A nanobody against the preprotein translocase subunit SecB, step by step

The starting design is a 112-residue nanobody that lays its CDR2 and CDR3 loops along a strand of SecB and against a nearby helix. Every structure and binding verdict here is computed, and none has been measured.

The target sequence is: MNVIGFNFTKIEASRSQEFKPGFTITTDIEFTDVREHALDVLKDGQAMIVSFLYRINYKDKKKDIATVYFEGDITLSVSKEEAKDITKQWKKRKLPNSFKIPFFNLILKKCTPKALIIEEDIGIPNHLPLPKIGPGQAPQEDEE

The starting nanobody is: EVQLVESGGGLVQAGGSLRLSCVASGIPLNLHANAWYRQPPGNERDWVATIYPNKTEYADSVKGRFTVSRDNAKNTLYLQMNSLEPEDTATYYCWDKLLKIWGQGTLVTVSS

Backbone model:
């Protein structure tokens, strides 16, 4: 299996005016589609497309107060045997375990910088801690 | 390979304390939400606590007694359990929300 392409197909963000303390931030990645690529390009293999979503939700008491949302396509070059296995597992809405971590890492690599920029652009807190300089921290207790 | 491995379970008397550890390999824990769940004998898995990038949340039954934390240098999630009660007896699991994977669990038994 080789990854031969990555393309965003949707980039979307929204916010409400309410960023009180107490909101939670979660990141979610889901695979949404698997299909054969229409290209006549591979001698001994199959080009395939795996579609994904990437979503960061800011929630206050179950209410979404901001979202950063991407959709995209990963293009693969796989053997015809791999293509059959991928298609069979996708009928159960799964992917082979050997693909999951490389796909998550690729999605994180492409989406994380774009999300951080968008968060700054629409004035919402970053979903990841950024480096900061300050006095040393005391050992952590149950408050922060 | 990505996995979560819990440790630190054991037998402890009521009123005692215990610290559970969950060591992650293949994924940095500090980038997304992680949680502790517990499964009492013969029951469903119950939520205990979640650590988010920006805050922590606790089930009402453990609030004030349990503390979740992360150590980035060790890539380890902790659950500090104080004032243990027999009702806290369970297998404790850590969970990663991004990859949706569980650890194998560590048994905590609280005797009266």
């Amino acid at each position: 299996m080789n990854v031969i392409g990555f393309n965003f197909t949707k980039i979307e963000a929204s916010r409400s005016q309410e960023f009180k303390p107490g909101f939670t931030i979660t990141t979610d990645i889901e695979f949404t589609d698997v299909r054969e690529h229409a290209l006549d390009v591979l001698k001994d293999g199959q080009a395939m497309i795996v579609s994904f979503l990437y979503r960061i939700n800011y929630k206050d008491k179950k209410k979404d107060i901001a979202t950063v949302y991407f959709e995209g396509d990963i293009t693969l070059s796989v053997s015809k045997e791999e293509a059959k296995d991928i298609t069979k597992q996708w009928k159960k809405r799964k992917l082979p375990n050997s693909f999951k971590i490389p796909f998550f890492n690729l999605i994180l690599k492409k989406c994380t910088p774009k999300a951080l920029i968008i968060e700054e652009d629409i004035g919402i807190p970053n979903h990841l801690p950024l480096p900061k300089i300050g006095p040393g921290q005391a050992p952590q207790e149950d408050e922060e | 390979e990505v996995q979560l491995v819990e440790s630190g379970g054991g037998l402890v008397q009521a009123g005692g304390s215990l610290r559970l550890s969950c060591v992650a390999s293949g994924i940095p824990l500090n980038l997304h939400a992680n949680a502790w769940y517990r499964q009492p004998p013969g029951n469903e898995r119950d939520w205990v606590a979640t650590i988010y990038p920006n805050k922590t949340e606790y089930a009402d039954s453990v609030k004030g007694r349990f503390t979740v934390s992360r150590d980035n240098a060790k890539n380890t999630l902790y659950l500090q359990m104080n004032s243990l009660e027999p009702e806290d007896t369970a297998t404790y699991y850590c969970w990663d929300k991004l990859l949706k994977i569980w650890g194998q669990g560590t048994l905590v038994t609280v005797s009266s």

Numbering runs sequentially along each chain, with no antibody scheme applied. In the nanobody's CDR2, Tyr52 rests on the target's Thr24 and Thr26, while Asn54 and Lys55 hydrogen bond to the target backbone at Phe23 and Gly22. In CDR3, Lys97 lies against target Thr26, and Lys100 forms a salt bridge with target Asp28. Between them, Leu98 and Leu99 meet a largely hydrophobic patch that includes the target's Ile29, Ile101 and Phe104. At the edges, the nanobody's Val2 touches target Ile101, and its Leu31 touches target Leu128.

Each step makes one or more replacements in the incumbent, the best design so far, and is judged against it.

What happens when the nanobody's asparagine 30, a CDR1 residue that only grazes target Pro129, goes to glutamine? The calculation rates the two designs about equally, so the incumbent stays. Gln30 brushes target Leu128 instead, the pose shifts, and the nanobody's Leu99 loses its packing on target Ile101. A longer amide at this fringe position seems to find nothing useful to hold.

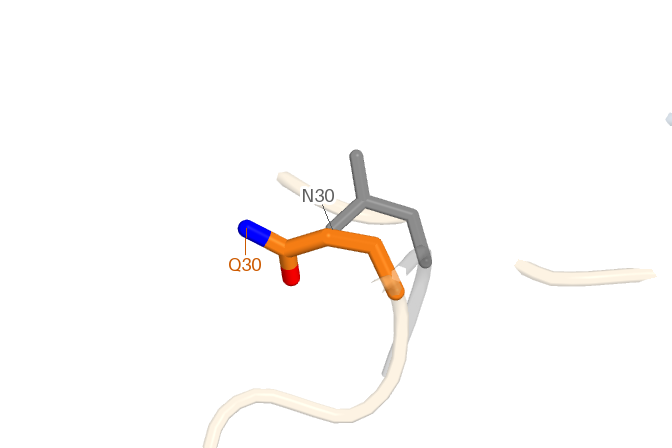
Asparagine 30 to glutamine, with the old side chain gray and the new one orange; target residues, blue in these close-ups, are too distant to appear here. The close-ups each come from a single predicted structure, whose polar contacts are dashed; the text counts only contacts that most of the models share.

Leu98 in CDR3 sits against the target's Thr27, Ile29 and Phe104. How does leucine 98 to phenylalanine fare? It underperforms in silico and is dropped. The ring keeps Ile29 and Phe104 and reaches target Leu108, but it gives up Thr27 and the pose moves. Phenylalanine suits the greasy surroundings, so the likely trouble is its larger, flatter shape.

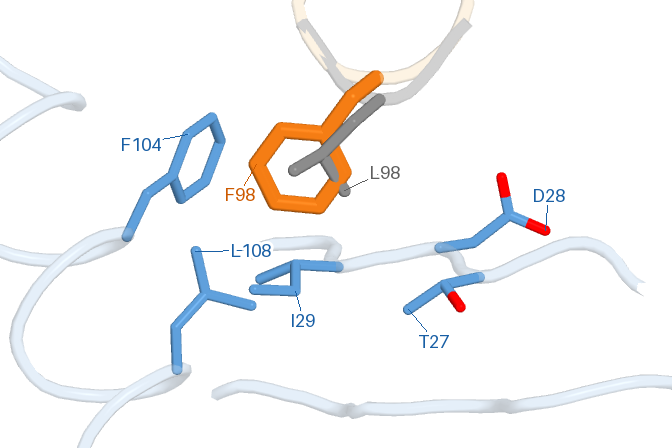
Leucine 98 to phenylalanine, beside target Thr27, Asp28, Ile29, Phe104 and Leu108.

Next door, Leu99 covers the target's Ile101 and Phe104, and its backbone hydrogen bonds to the target's own Lys100. What comes of changing leucine 99 to alanine? By the model, this variant is far less likely to bind, and no reliable pose emerges. Alanine can still make backbone hydrogen bonds, which suggests that the loss lies in the hydrophobic side chain that covered the helix.

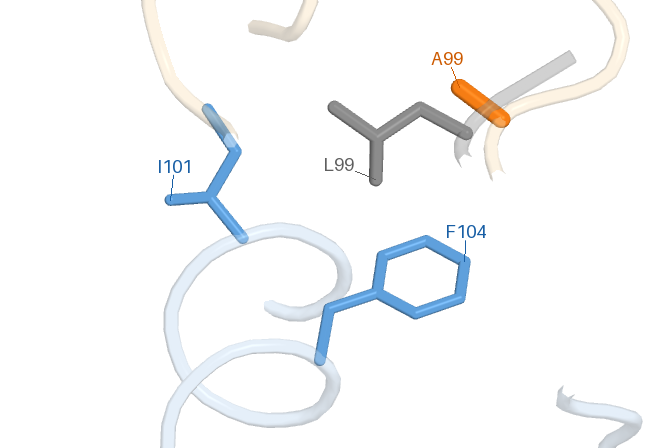
Leucine 99 to alanine, with target Ile101 and Phe104.

What about lysine 97 to arginine, at the CDR3 position that leans on target Thr26? The replacement is favored by the calculation, and this design becomes the incumbent. Arg97 preserves the Thr26 contact and adds a salt bridge to target Asp28. Both residues are positive, but arginine's longer reach and broad guanidinium group probably let it lie across the threonine and meet the carboxylate at once.

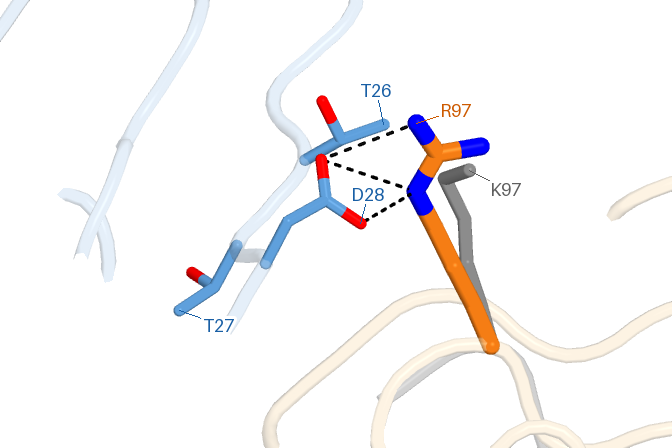
Lysine 97 to arginine, with target Thr26, Thr27 and Asp28.

With that arginine engaging the target's Thr26 and Asp28, where does arginine 97 to tyrosine lead? The variant underperforms badly in silico, leaving the incumbent in place. The model cannot place it on the target with confidence. Tyrosine offers a packing surface but no positive charge, and its stiff ring may also be a poor substitute for a flexible chain.

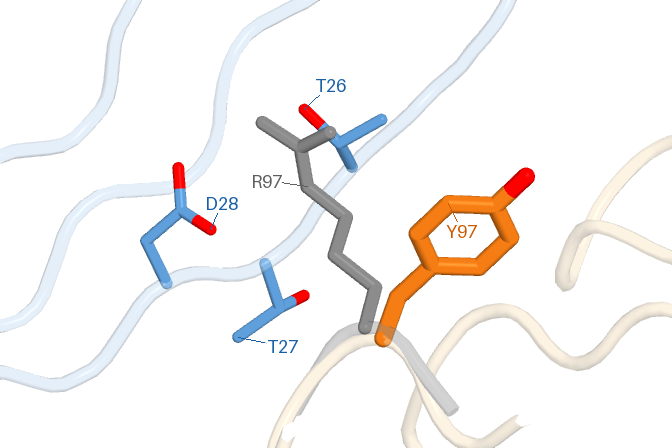
Arginine 97 to tyrosine, shown against target Thr26, Thr27 and Asp28.

Suppose threonine 56 to alanine is combined with leucine 98 to tyrosine. Thr56 in CDR2 has no lasting contact with the target, whereas Leu98 meets its Thr27, Ile29 and Phe104. How does the pair compare? It is strongly disfavored by the calculation, with no trustworthy pose, and is discarded. The earlier phenylalanine result casts suspicion on Tyr98, which brings a ring and a polar hydroxyl to a hydrophobic site, but neither replacement is tested alone.

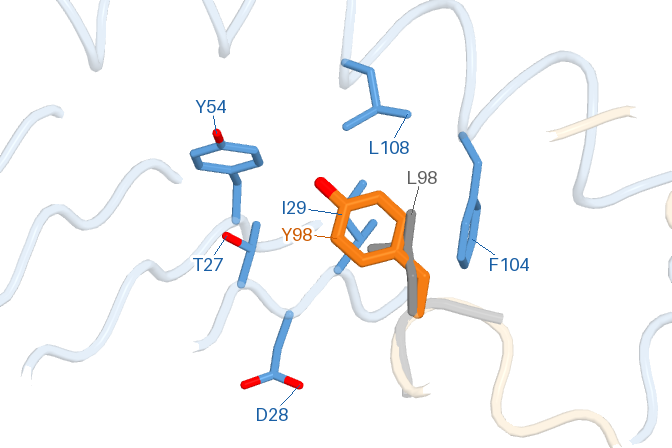
Leucine 98 to tyrosine, among target Thr27, Asp28, Ile29, Tyr54, Phe104 and Leu108.

What if CDR3 takes both arginine 97 to alanine and leucine 99 to isoleucine? The arginine holds the target's Thr26 and Asp28, and the leucine lies on its Ile101 and Phe104. The model finds the result much less likely to bind and settles on no dependable pose, so the incumbent stands. Alanine cannot form the salt bridge, and isoleucine branches closer to the backbone than leucine does. Either could hurt, so this step cannot say whether isoleucine alone would be tolerated.

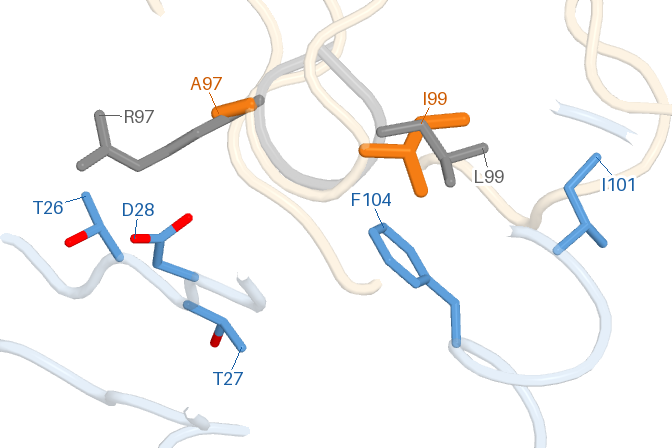
Arginine 97 to alanine and leucine 99 to isoleucine, with target Thr26, Thr27, Asp28, Ile101 and Phe104.

In CDR2, the ring of Tyr52 spans the target's Thr24 and Thr26. What is the effect of tyrosine 52 to serine? This design underperforms the incumbent in silico and is set aside. Ser52 only skims target Thr24 and Ile25, although the nanobody's Asn54 gains a hydrogen bond to the Ile25 backbone. That bond apparently cannot repay the loss of a broad ring lying over the threonines.

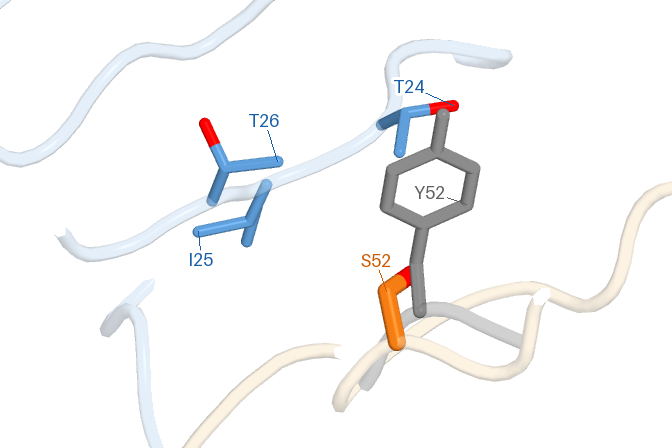
Tyrosine 52 to serine, next to target Thr24, Ile25 and Thr26.

How does the nanobody respond to asparagine 30 to glycine together with lysine 55 to glutamate? Asn30 makes no consistent target contact in the incumbent, while Lys55 in CDR2 hydrogen bonds to the backbone of target Gly22 and packs against target Thr24. The calculation favors the pair, and both replacements are carried forward. Gly30 stays clear of the target, Glu55 rests on Gly22 without the hydrogen bond, and the nanobody's Glu57 now meets Thr24. These contacts do not readily explain the gain. Glycine's backbone freedom or the reversed charge might help, but the credit cannot be divided.

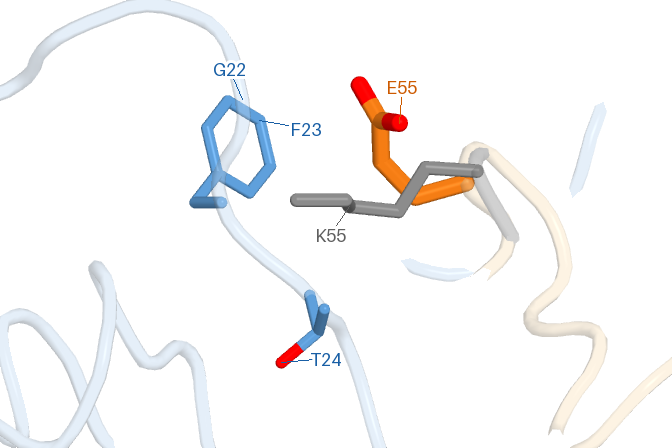
Lysine 55 to glutamate, with target Gly22, Phe23 and Thr24.

On this updated background, Arg97 still touches target Thr26 and pairs with target Asp28. What does arginine 97 to tyrosine do here? Once again the variant is far less likely to bind, by the model, and it is not kept. Tyr97 makes no stable contact with the target, and the nanobody's Lys100 picks up a salt bridge to Asp28. A charge supplied from another position evidently does not stand in for the arginine's combined packing and pairing.

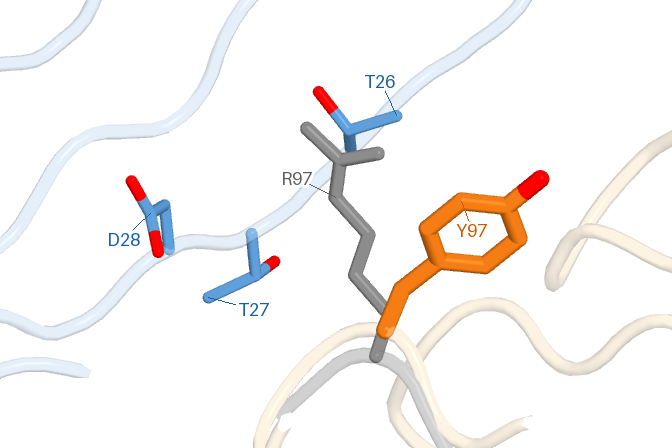
Arginine 97 to tyrosine in the design carrying Gly30 and Glu55, with target Thr26, Thr27 and Asp28.

And how does tyrosine 52 to serine play out in the same incumbent, whose ring still lies on the target's Thr24 and Thr26? The calculation disfavors it heavily, by a wider margin than before, so Tyr52 remains. Serine again makes only glancing contact with target Thr24 and Ile25. This time Asn54 gains no extra hydrogen bond, which may partly account for the steeper fall.

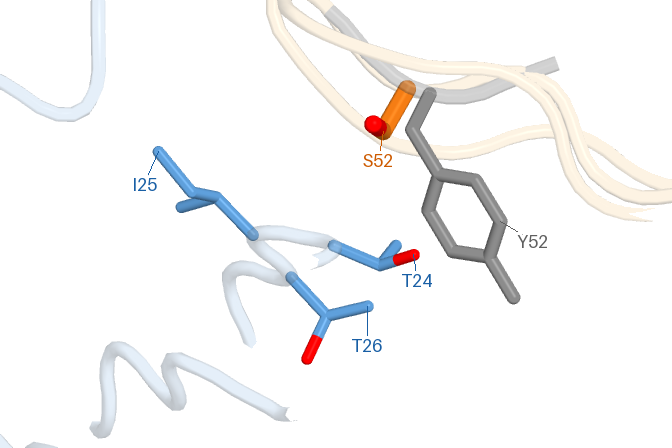
Tyrosine 52 to serine in the design carrying Gly30 and Glu55, with target Thr24, Ile25 and Thr26.

Consider tyrosine 52 to phenylalanine along with proline 53 to leucine. Tyr52 covers the target's Thr24 and Thr26, and its CDR2 neighbor Pro53 lightly touches target Ile25 and His127. What does the model make of them? The variant underperforms severely in silico, yields no credible pose and is dropped. Phenylalanine keeps the ring but lacks the hydroxyl, while leucine adds bulk and removes proline's restraint on the backbone. A reshaped loop is a plausible cause, though a role for the hydroxyl cannot be excluded.

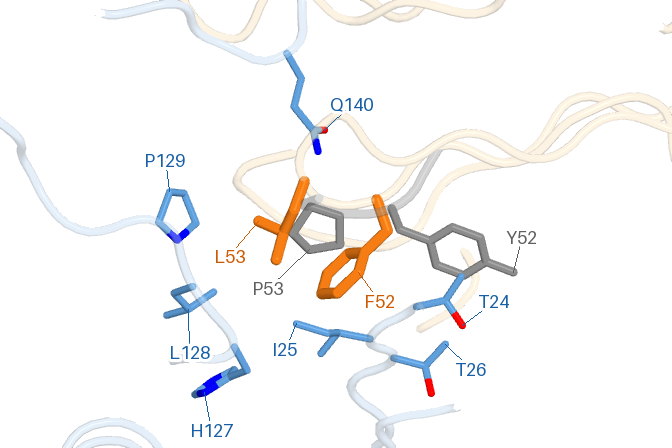
Tyrosine 52 to phenylalanine and proline 53 to leucine, laid onto the earlier design's pose, with target Thr24, Ile25, Thr26, His127, Leu128, Pro129 and Gln140.

Back in CDR3, what follows from arginine 97 to leucine, at the position that packs on target Thr26 and bridges to target Asp28? Predicted binding becomes much less likely, and the incumbent holds. No convincing pose is found. Leucine could in principle pack against a threonine, but it has nothing to offer an aspartate. Together with the tyrosine results, this suggests that the position needs a long, positively charged side chain.

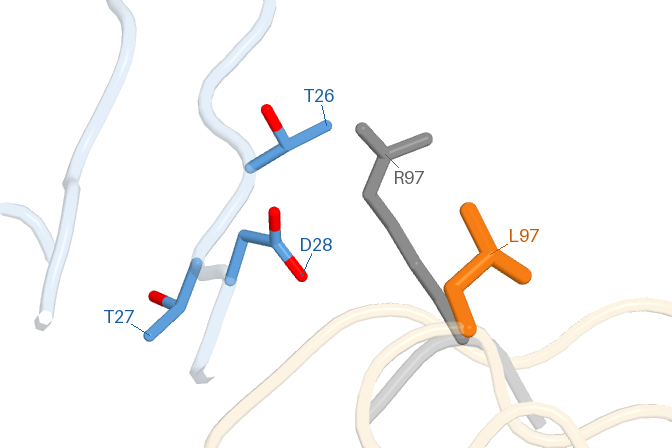
Arginine 97 to leucine, with target Thr26, Thr27 and Asp28.

Where do glutamate 55 to glycine and arginine 97 to lysine leave the design? Glu55 rests on target Gly22, and Arg97 has its contacts with target Thr26 and Asp28. The combination is sharply disfavored by the calculation, and neither replacement survives. Gly55 has no persistent target contact, and Lys97 keeps the salt bridge but loses the packing on Thr26. That agrees with the earlier preference for arginine over lysine, although glycine may also loosen CDR2 and contribute to the drop.

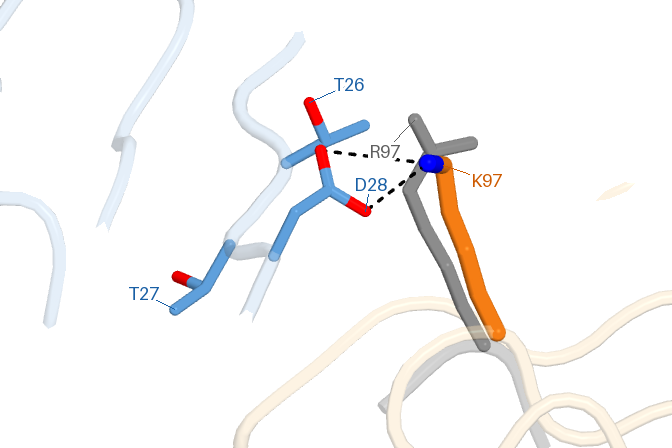
Arginine 97 to lysine, with target Thr26, Thr27 and Asp28.

How does tyrosine 52 to asparagine compare with the ring that lies across the target's Thr24 and Thr26? It underperforms by a wide margin in silico, so the tyrosine is retained. Asn52 comes near target Thr24, Ile25 and Thr26 but makes only faint contact with them. As with serine, a small polar group seems unable to provide the broad surface that fits this face of the strand.

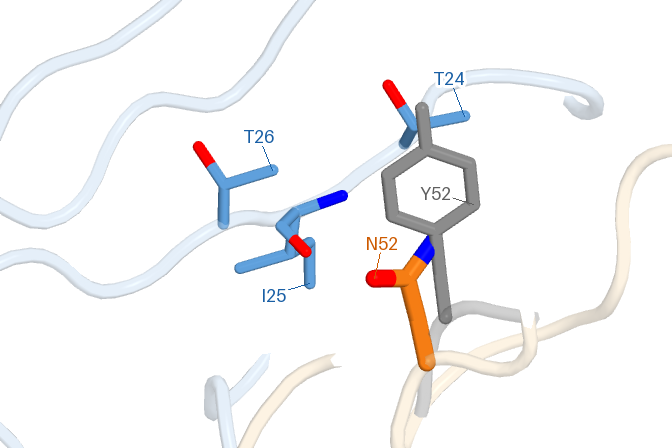
Tyrosine 52 to asparagine, with target Thr24, Ile25 and Thr26.

His32 in CDR1 has no regular contact with the target. What does histidine 32 to serine bring? The variant outperforms the incumbent in silico and takes its place. Ser32 packs against target Thr27 and hydrogen bonds to its backbone. Elsewhere, the nanobody's Leu31 lets go of target Leu128, and its Glu57 leaves target Thr24. The smaller residue probably fits close enough to the strand to reach its backbone, a gain that appears to outweigh those peripheral losses.

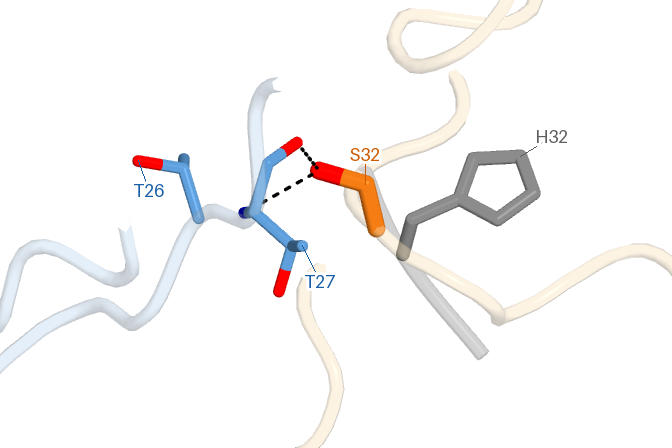
Histidine 32 to serine, with target Thr26 and Thr27.

That design is the best overall. It carries asparagine 30 to glycine, histidine 32 to serine, lysine 55 to glutamate and lysine 97 to arginine. By the model it is far more likely to bind than the starting nanobody, and its interface is predicted with confidence.

Its sequence is: EVQLVESGGGLVQAGGSLRLSCVASGIPLGLSANAWYRQPPGNERDWVATIYPNETEYADSVKGRFTVSRDNAKNTLYLQMNSLEPEDTATYYCWDRLLKIWGQGTLVTVSS

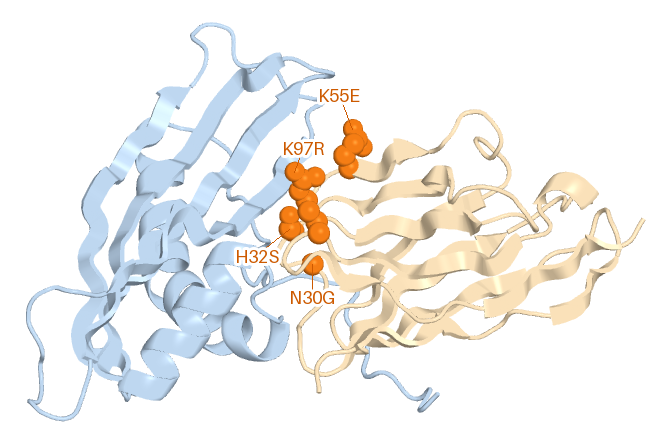
The whole final complex, with the target pale blue, the nanobody pale orange and the side chains that differ from the start as orange spheres.

Against this target, the predictions favor a binder that follows the strand from Thr24 to Ile29 and covers the helix at Phe104. On the nanobody, they favor tyrosine at 52 over the target's Thr24 and Thr26, and arginine at 97 to pack on Thr26 while pairing with Asp28. They favor leucines at 98 and 99 for the hydrophobic patch, and a small hydrogen-bonding serine at 32 beside the target's Thr27. The nanobody's Pro53 and Asn54 support these by packing on target Ile25, with Asn54 also bonding to the Phe23 backbone. Gly30 and Glu55 are favored only as a pair, and neither holds a steady contact in the final model.

The calculations argue against small polar residues at nanobody position 52, uncharged residues at 97, aromatic rings at 98 and trimming 99 to alanine. Across this site, they prefer side chains that match the target in shape as well as in charge or hydrophobicity.